# Designing a minibinder against an ACT domain

How does a small protein grip a surface built largely from β-strands? Such a site offers backbone groups that need hydrogen-bond partners, along with greasy side chains lying close to charged ones. A binder has to cover the grease without stranding the polar groups. That was the problem posed by an ACT domain-containing protein from Candidatus Bipolaricaulota.

The target sequence: MKEFSFILGNNPGALAEISEALGAEHVNLEAVAGVTVLDEGVIAIVTDNPDKTRKVLRAKEVEFEEREALVMAMPHQPGQLASILGRLADEGINVLSCYCTVEKNQIVFTVDKVDRAKAIFRIP

The starting minibinder, 65 residues long: GSYRFRMLSFEIDDEGRAIVRFEYDDRDEELIIEPEEDDAVARFPDAILAVNRKTGAFIFYEKPS

Computed backbone of the complex, before any changes:
Amino acid sequence: MKEFSFILGNNPGALAEISEALGAEHVNLEAVAGVTVLDEGVIAIVTDNPDKTRKVLRAKEVEFEEREALVMAMPHQPGQLASILGRLADEGINVLSCYCTVEKNQIVFTVDKVDRAKAIFRIP
Amino acid sequence: GSYRFRMLSFEIDDEGRAIVRFEYDDRDEELIIEPEEDDAVARFPDAILAVNRKTGAFIFYEKPS
């Protein structure tokens, strides 16, 4: 899966418009995370169709970054998330983002060393 | 990648403040989020770190050159 991240500072309601456009293309919005402050916000989205997501963002003239998103089952036990992040740190892998999916049943993270992180957690 | 960011820790103190420690551009940085705030950002000339106080969810966004 792909994470798309962007700033919302100049487009009030831009996230709602992006979500509506993705829905019209039958693209599933797997995760949304972000912060909106008074004049600027950082948003990340994860979808099931990167090609259509790029088309939507480009059509709306949104400048964005792409990262491969690693997705795994949400930990049920206390401290399991901290253990996952600690293991990545021990392996010298930077975690650039971390948040849960819309249904809160999965965790999303992005890293600098994607193939190594996949190997550690057996992500296909 | 040569990302200049590394997340170090996320802790909630006895007053409910989130204390977020990270490295940016070879410097140790700290972001404190008061219990009344849902979120906070740390801004740099070419990057933004966004953090959710309640969950520890975070996004490091690097602005294009």

Every structure and change in binding described here was computed, and none was measured.

At the start, the binder's sixth strand, A57 to E62, paired with the target backbone at L96 and C98. Its first strand lay beside target N94, and its fourth and fifth strands reached target V35. Each step mutated the best design so far, the incumbent, and was judged against it.

## Step 1: I59T/E62R

Predicted affinity for I59T/E62R was severely compromised. In the sixth strand, I59 had nestled among target A33, V42, A44, S97 and Y99, whereas threonine reached only V42 and S97. R62 gained a backbone hydrogen bond to target E65. Lost hydrophobic contact probably outweighed that bond, although the mutations were not separated. The starting design stayed.

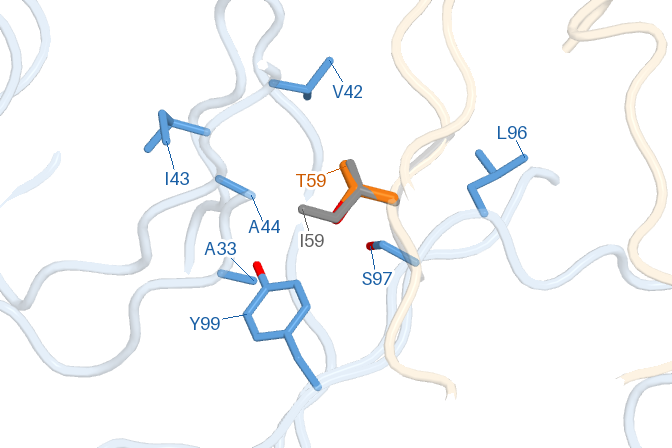
I59T near target A33, V42, A44, S97 and Y99, with the old side chain gray, the new one orange and target residues blue. The close-ups each come from a single predicted structure, whose polar contacts are dashed; the text follows the consensus of the predictions, so the two can differ.

## Step 2: F60I

Here F60I was examined, and modelled binding was diminished. Isoleucine preserved the sixth strand's backbone hydrogen bonds to target R67 and L96, and even added contact with L96. The contacts did not explain the decline, and the mutation was dropped.

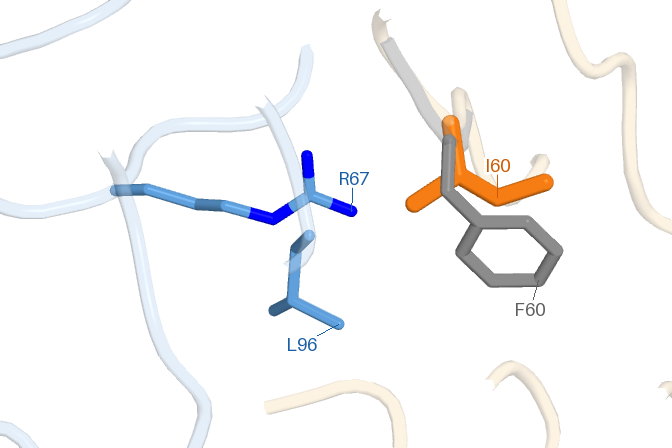
F60I beside target R67 and L96.

## Step 3: P45E/E62Q

Following P45E/E62Q, the complex showed improved predicted binding. Loop position 45 had no lasting target contact before or after. E62 had only grazed target E65 and R67, while Q62 made a backbone hydrogen bond to E65, and binder M7 gained one to target N94. Removing a negative charge near a glutamate may have helped, but the credit belonged to the pair, which entered the incumbent together.

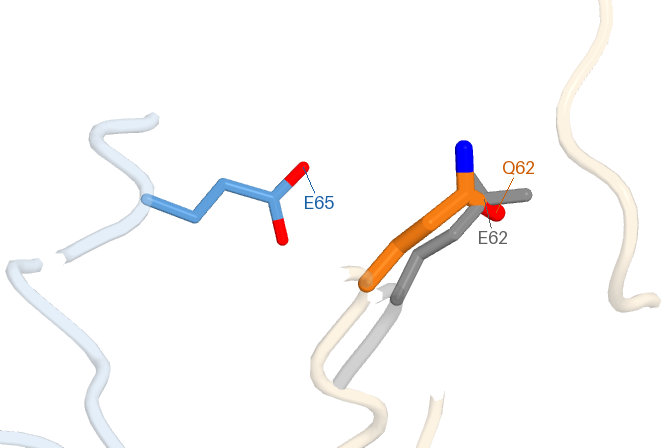
E62Q next to target E65.

## Step 4: F5L

When F5L was applied, computed binding went down. This first-strand position kept its backbone hydrogen bond to target N94 but no longer leaned on target L96. The smaller leucine apparently covered less of that hydrophobic surface, and the incumbent held.

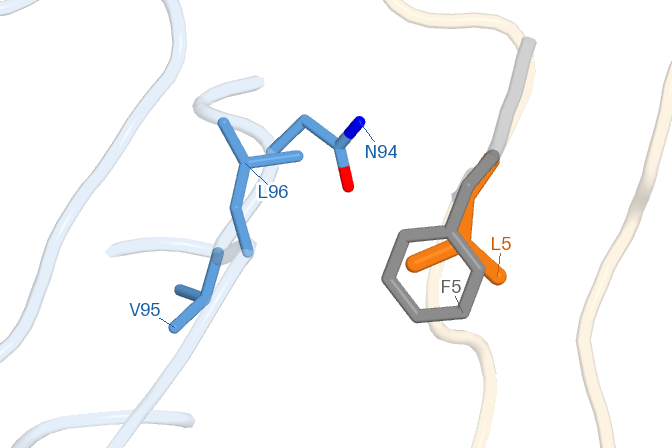
F5L alongside target N94, V95 and L96.

## Step 5: R43V/F58Q/F60D/Y61R

Expected affinity for R43V/F58Q/F60D/Y61R was badly compromised, and no reliable bound arrangement emerged. In the incumbent, fourth-strand R43 formed a salt bridge with target E40, while the sixth strand's aromatic residues lay against target S5 to I7 and V95 to C98. Removing that bridge and making those residues polar plausibly undid the interface. The set was discarded.

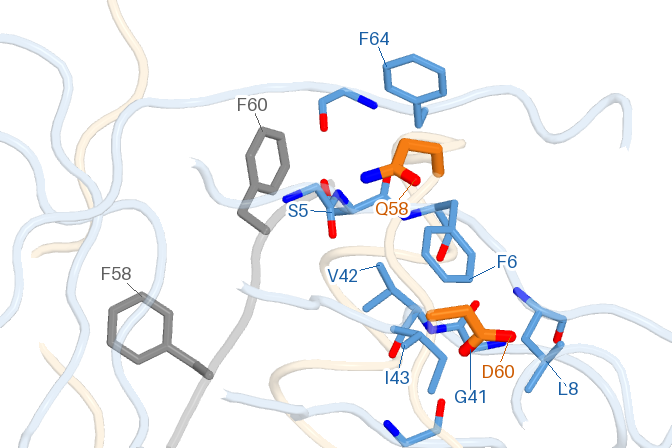
F58Q and F60D, with the variant laid onto the earlier design's pose, shown with target residues including S5, F6, V42 and E65.

## Step 6: Y61Q

Y61Q was examined alone, and it greatly diminished predicted binding. Tyrosine had rested on target S5, F6, I7 and E65. Glutamine lost E65, but reached target V42 and hydrogen-bonded to the S5 backbone. Elsewhere, binder M7, R43 and Q62 lost hydrogen bonds to the target, suggesting that the broad ring helped seat the whole binder. Y61 stayed.

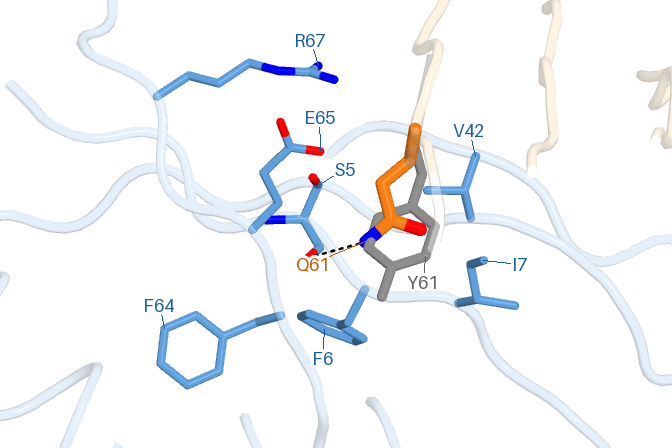
Y61Q among target S5, F6, I7, V42 and E65.

## Step 7: I59W/K63H

Following I59W/K63H, the modelled complex showed impaired binding. Tryptophan left target S97, spread onto G34 and V35, and hydrogen-bonded to the V42 backbone. Loop residue H63 added a hydrogen bond to target E63. However, binder A50 lost touch with target V35, and binder P64 with target E63. The bulky indole may have displaced its neighbors, and neither mutation was kept.

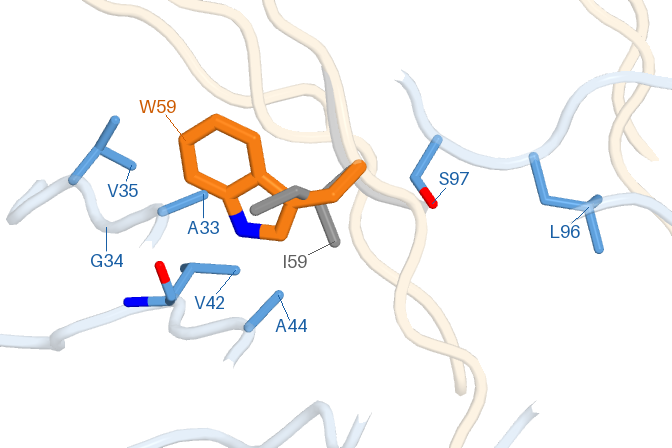
I59W with target A33, G34, V35, V42 and A44.

## Step 8: V51A/F60Y/Q62E/K63R

With V51A/F60Y/Q62E/K63R applied, predicted binding fell steeply, and the binder could not be placed with confidence. Previously, V51 had brushed target V35, F60 and Q62 had made backbone hydrogen bonds, and K63 had touched target E63. Restoring an acid near target E65 was one possible cause among several. The incumbent remained.

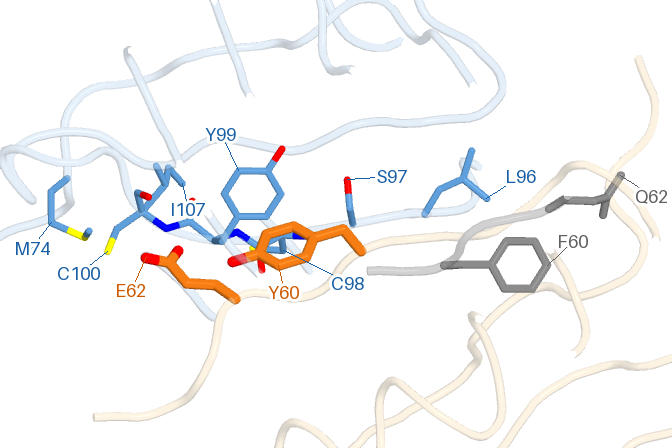
F60Y and Q62E, with the variant superimposed on the earlier design's pose, shown with target M74, L96 to C100 and I107.

## Step 9: F60M

Computed affinity for F60M was compromised. Like the incumbent's phenylalanine, methionine touched target L96 and made backbone hydrogen bonds with L96 and R67. As with isoleucine, the contacts offered no explanation, though both results suggested a preference for the ring. F60 was retained.

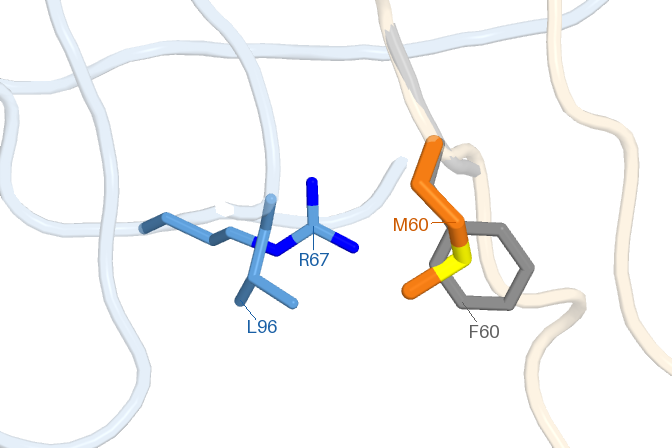
F60M near target R67 and L96.

## Step 10: Y3L

Next Y3L was examined, and predicted binding was diminished. From its loop near the binder's N-terminus, tyrosine had touched target L96 and D112, but leucine reached only L96. Hydrogen bonds from binder R43 to target V37 and from binder Q62 to target E65 also disappeared. Tyrosine's reach or polar tip seemed useful, and it stayed.

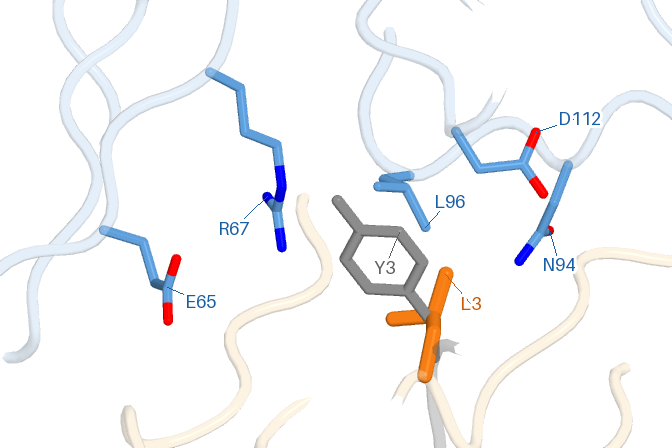
Y3L with target E65, R67, L96 and D112.

## Step 11: D39F/A57R/F58H/Y61L

Following D39F/A57R/F58H/Y61L, modelled binding was severely impaired, with no dependable structure for the complex. D39 had lain against target V35 and A57 against target Y99, while F58 and Y61 had covered broad patches. Replacing those two rings was a plausible cause, but no single mutation could be blamed. None was carried forward.

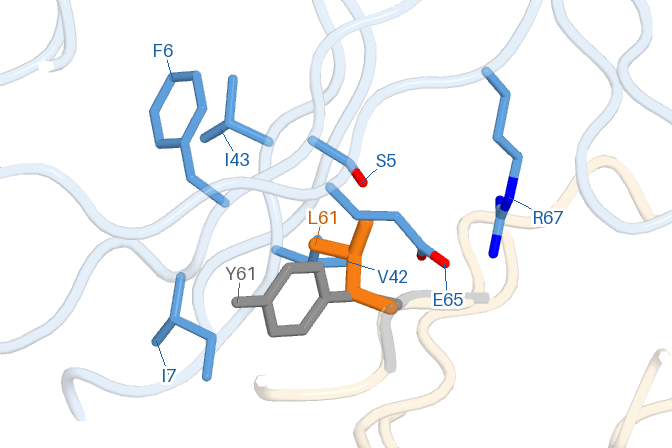
Y61L, with the variant laid onto the earlier design's pose, near target S5, F6, I7 and E65.

## Step 12: F58L

When F58L was introduced, predicted binding went down. Leucine maintained the backbone pairing with target C98 but gave up phenylalanine's close fit along target V95 to C98. Binder I59 also lost target S97, and R43 lost its hydrogen bond to target V37. Strand pairing apparently needed the larger side chain's support, so F58 remained.

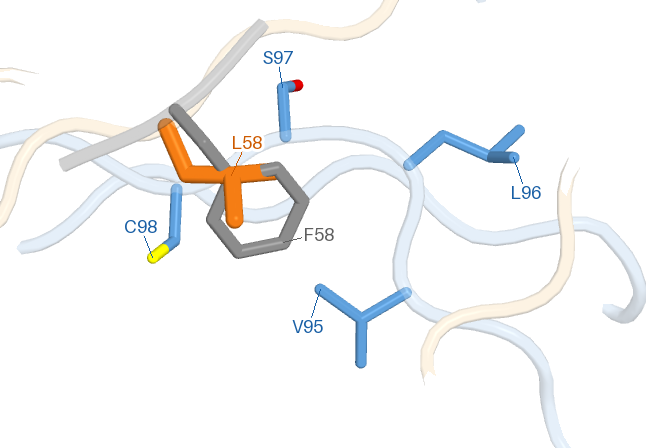
F58L against target V95, L96, S97 and C98.

## Step 13: Y3F/D39T

Modelled affinity for Y3F/D39T was compromised. F3 still touched target L96 and D112, and T39, in the fourth strand, still touched target V35. These unchanged contacts left open whether the missing tyrosine hydroxyl or the branched threonine mattered. The pair was set aside.

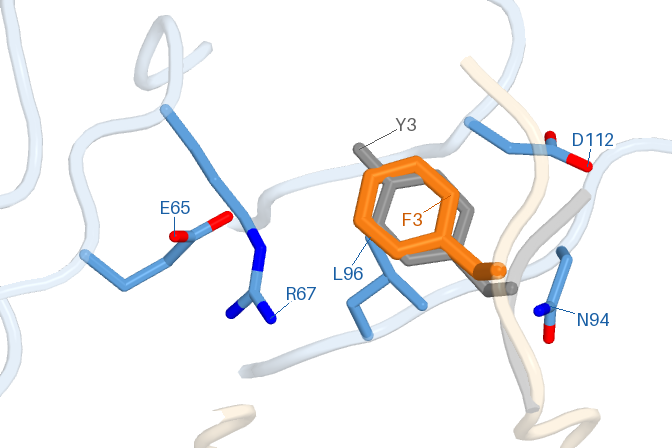
Y3F near target E65, R67, L96 and D112.

## Step 14: Y3H/R43H/A57I/P64N

Here Y3H/R43H/A57I/P64N was examined, and computed binding was greatly diminished, leaving the binder's placement uncertain. All four positions had touched the target. Histidine would poorly replace R43's salt bridge to target E40, and isoleucine might have crowded target Y99, but both ideas remained conjecture. The incumbent stood.

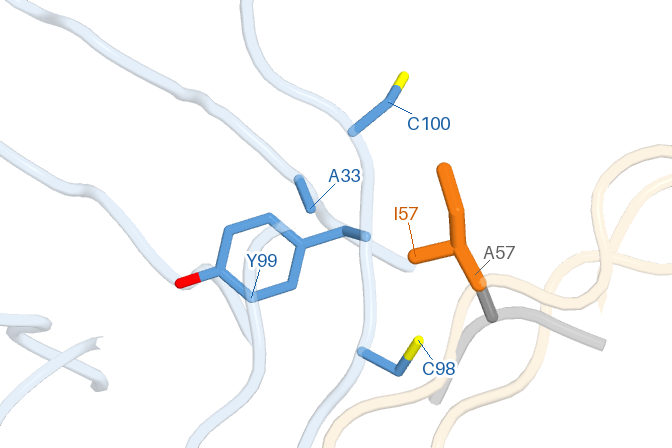
A57I beside target A33, C98, Y99 and C100.

## Step 15: R6H/D39M/F58M/P64Y

Following R6H/D39M/F58M/P64Y, predicted binding was heavily impaired. H6 and M39 kept their contacts with target N94 and V35, respectively. M58 still paired with the backbone of target C98 but no longer nestled against it, and Y64 lost target E63. Binder I59 slipped from target S97 and Y99, and Q62 lost its hydrogen bond. The sixth strand appeared to have loosened, and the set was rejected.

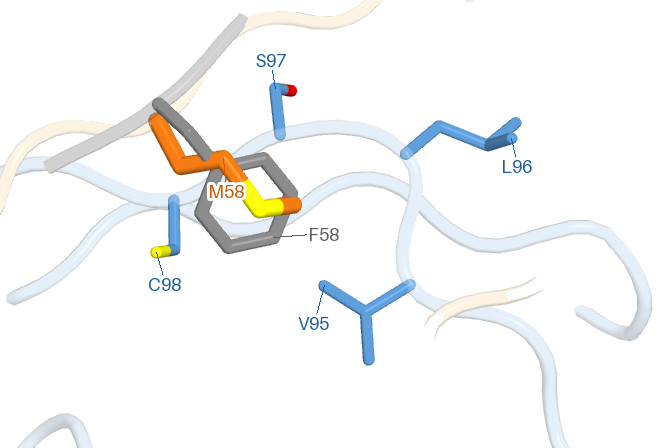
F58M alongside target V95, L96, S97 and C98.

## Step 16: E11R/D39N

With E11R/D39N applied, computed binding stayed roughly flat. First-strand position 11 made no persistent target contact with either charge, and N39 touched target V35 as aspartate had. Binder F58 picked up target L85 without evident benefit, so the incumbent was unchanged.

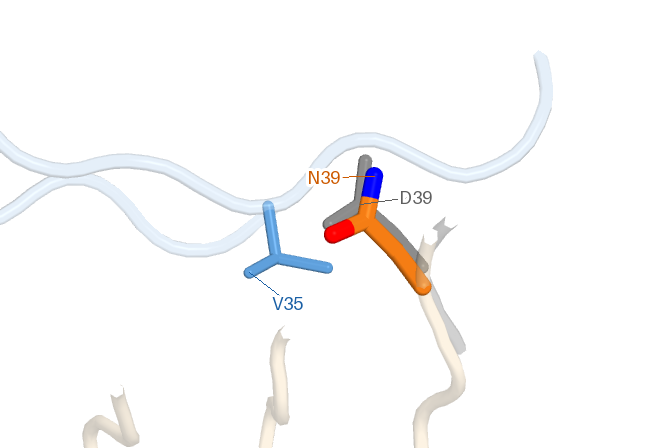
D39N next to target V35.

## Step 17: F5L/L8K/E29R/A47G

Predicted affinity for F5L/L8K/E29R/A47G was greatly improved. L5 again lost target L96 while keeping its backbone hydrogen bond to N94. Also in the first strand, K8 newly skimmed target helix residues L85, G86 and A89. Positions 29 and 47, in the third and fifth strands, still had no stable target contact. Binder Y3 gained a hydrogen bond to target R67.

These modest changes did not readily explain so large a gain. Since F5L alone had been unfavorable, the benefit presumably came from its companions or from the combination. All four entered the incumbent.

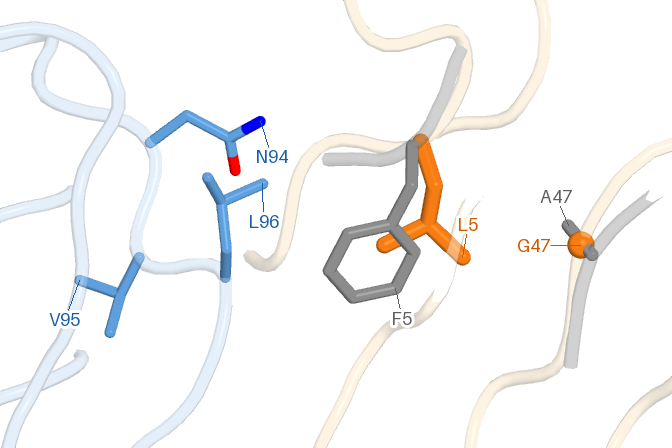
F5L and A47G, shown with target N94, V95 and L96.

## Step 18: D39N

D39N was examined on this new background, and modelled binding was enhanced. Aspartate had touched only target V35. Asparagine also reached target T36 and hydrogen-bonded to its backbone, although binder I59 lost target A44. An amide can donate a hydrogen bond where a carboxylate cannot, which plausibly explained the gain. That bond had been absent with E11R/D39N, so it seemed to depend on the surrounding sequence. D39N was kept.

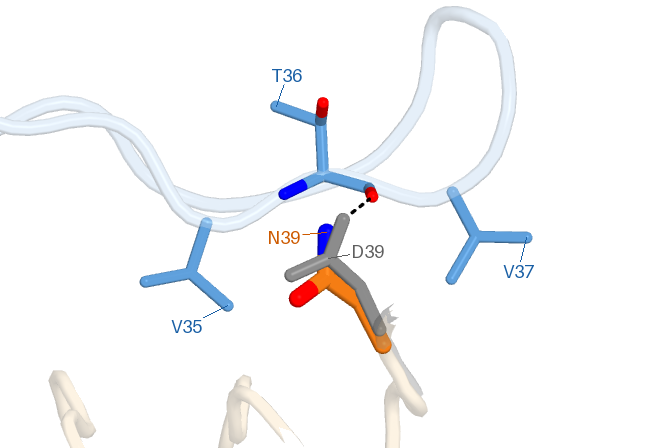
D39N beside target V35, T36 and V37.

## The resulting design

The best design carried F5L/L8K/E29R/D39N/P45E/A47G/E62Q. It was predicted to bind far better than the start, with a confidently modelled interface.

Its sequence: GSYRLRMKSFEIDDEGRAIVRFEYDDRDRELIIEPEEDNAVARFEDGILAVNRKTGAFIFYQKPS

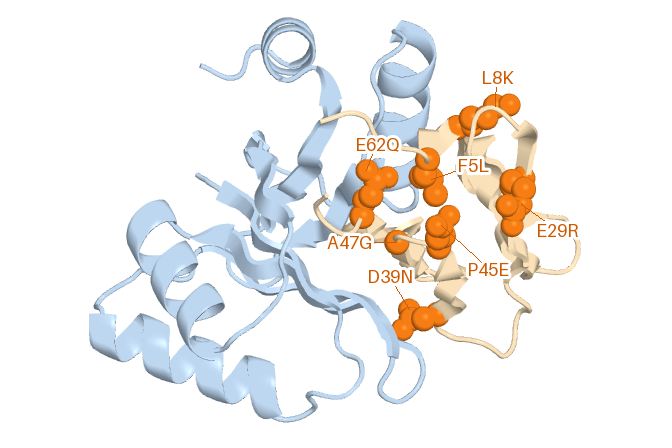
The whole final complex, with the target pale blue, the binder pale orange and side chains that differ from the start as orange spheres.

## What this target wanted

The predictions favored a binder strand paired with the backbone of target L96 and C98 and furnished with large, mostly hydrophobic side chains. Binder F58 covered target L85 and V95 to C98, I59 fitted among target A33, V42, S97 and Y99, and Y61 spread over target S5 to I7. Single mutations supported the aromatic residues at 58, 60 and 61. The case for a medium-sized hydrophobic residue at 59 rested on paired mutations.

Around that core, the predictions favored tyrosine at binder position 3, which ended up hydrogen-bonded to target E65 and R67, and, in the final background, asparagine at 39. The best design also had neutral Q62 beside target E65, R43 bridging to target E40, and small A57 against target Y99, though none was tested alone. The largest gain came from a combination whose contacts said little, so peripheral positions also deserved attention.

The changes to avoid, by these predictions, were shrinking the core side chains, making them polar, or replacing several interface residues at once. An added contact or hydrogen bond was no guarantee of better predicted binding, particularly when neighboring residues lost their hold.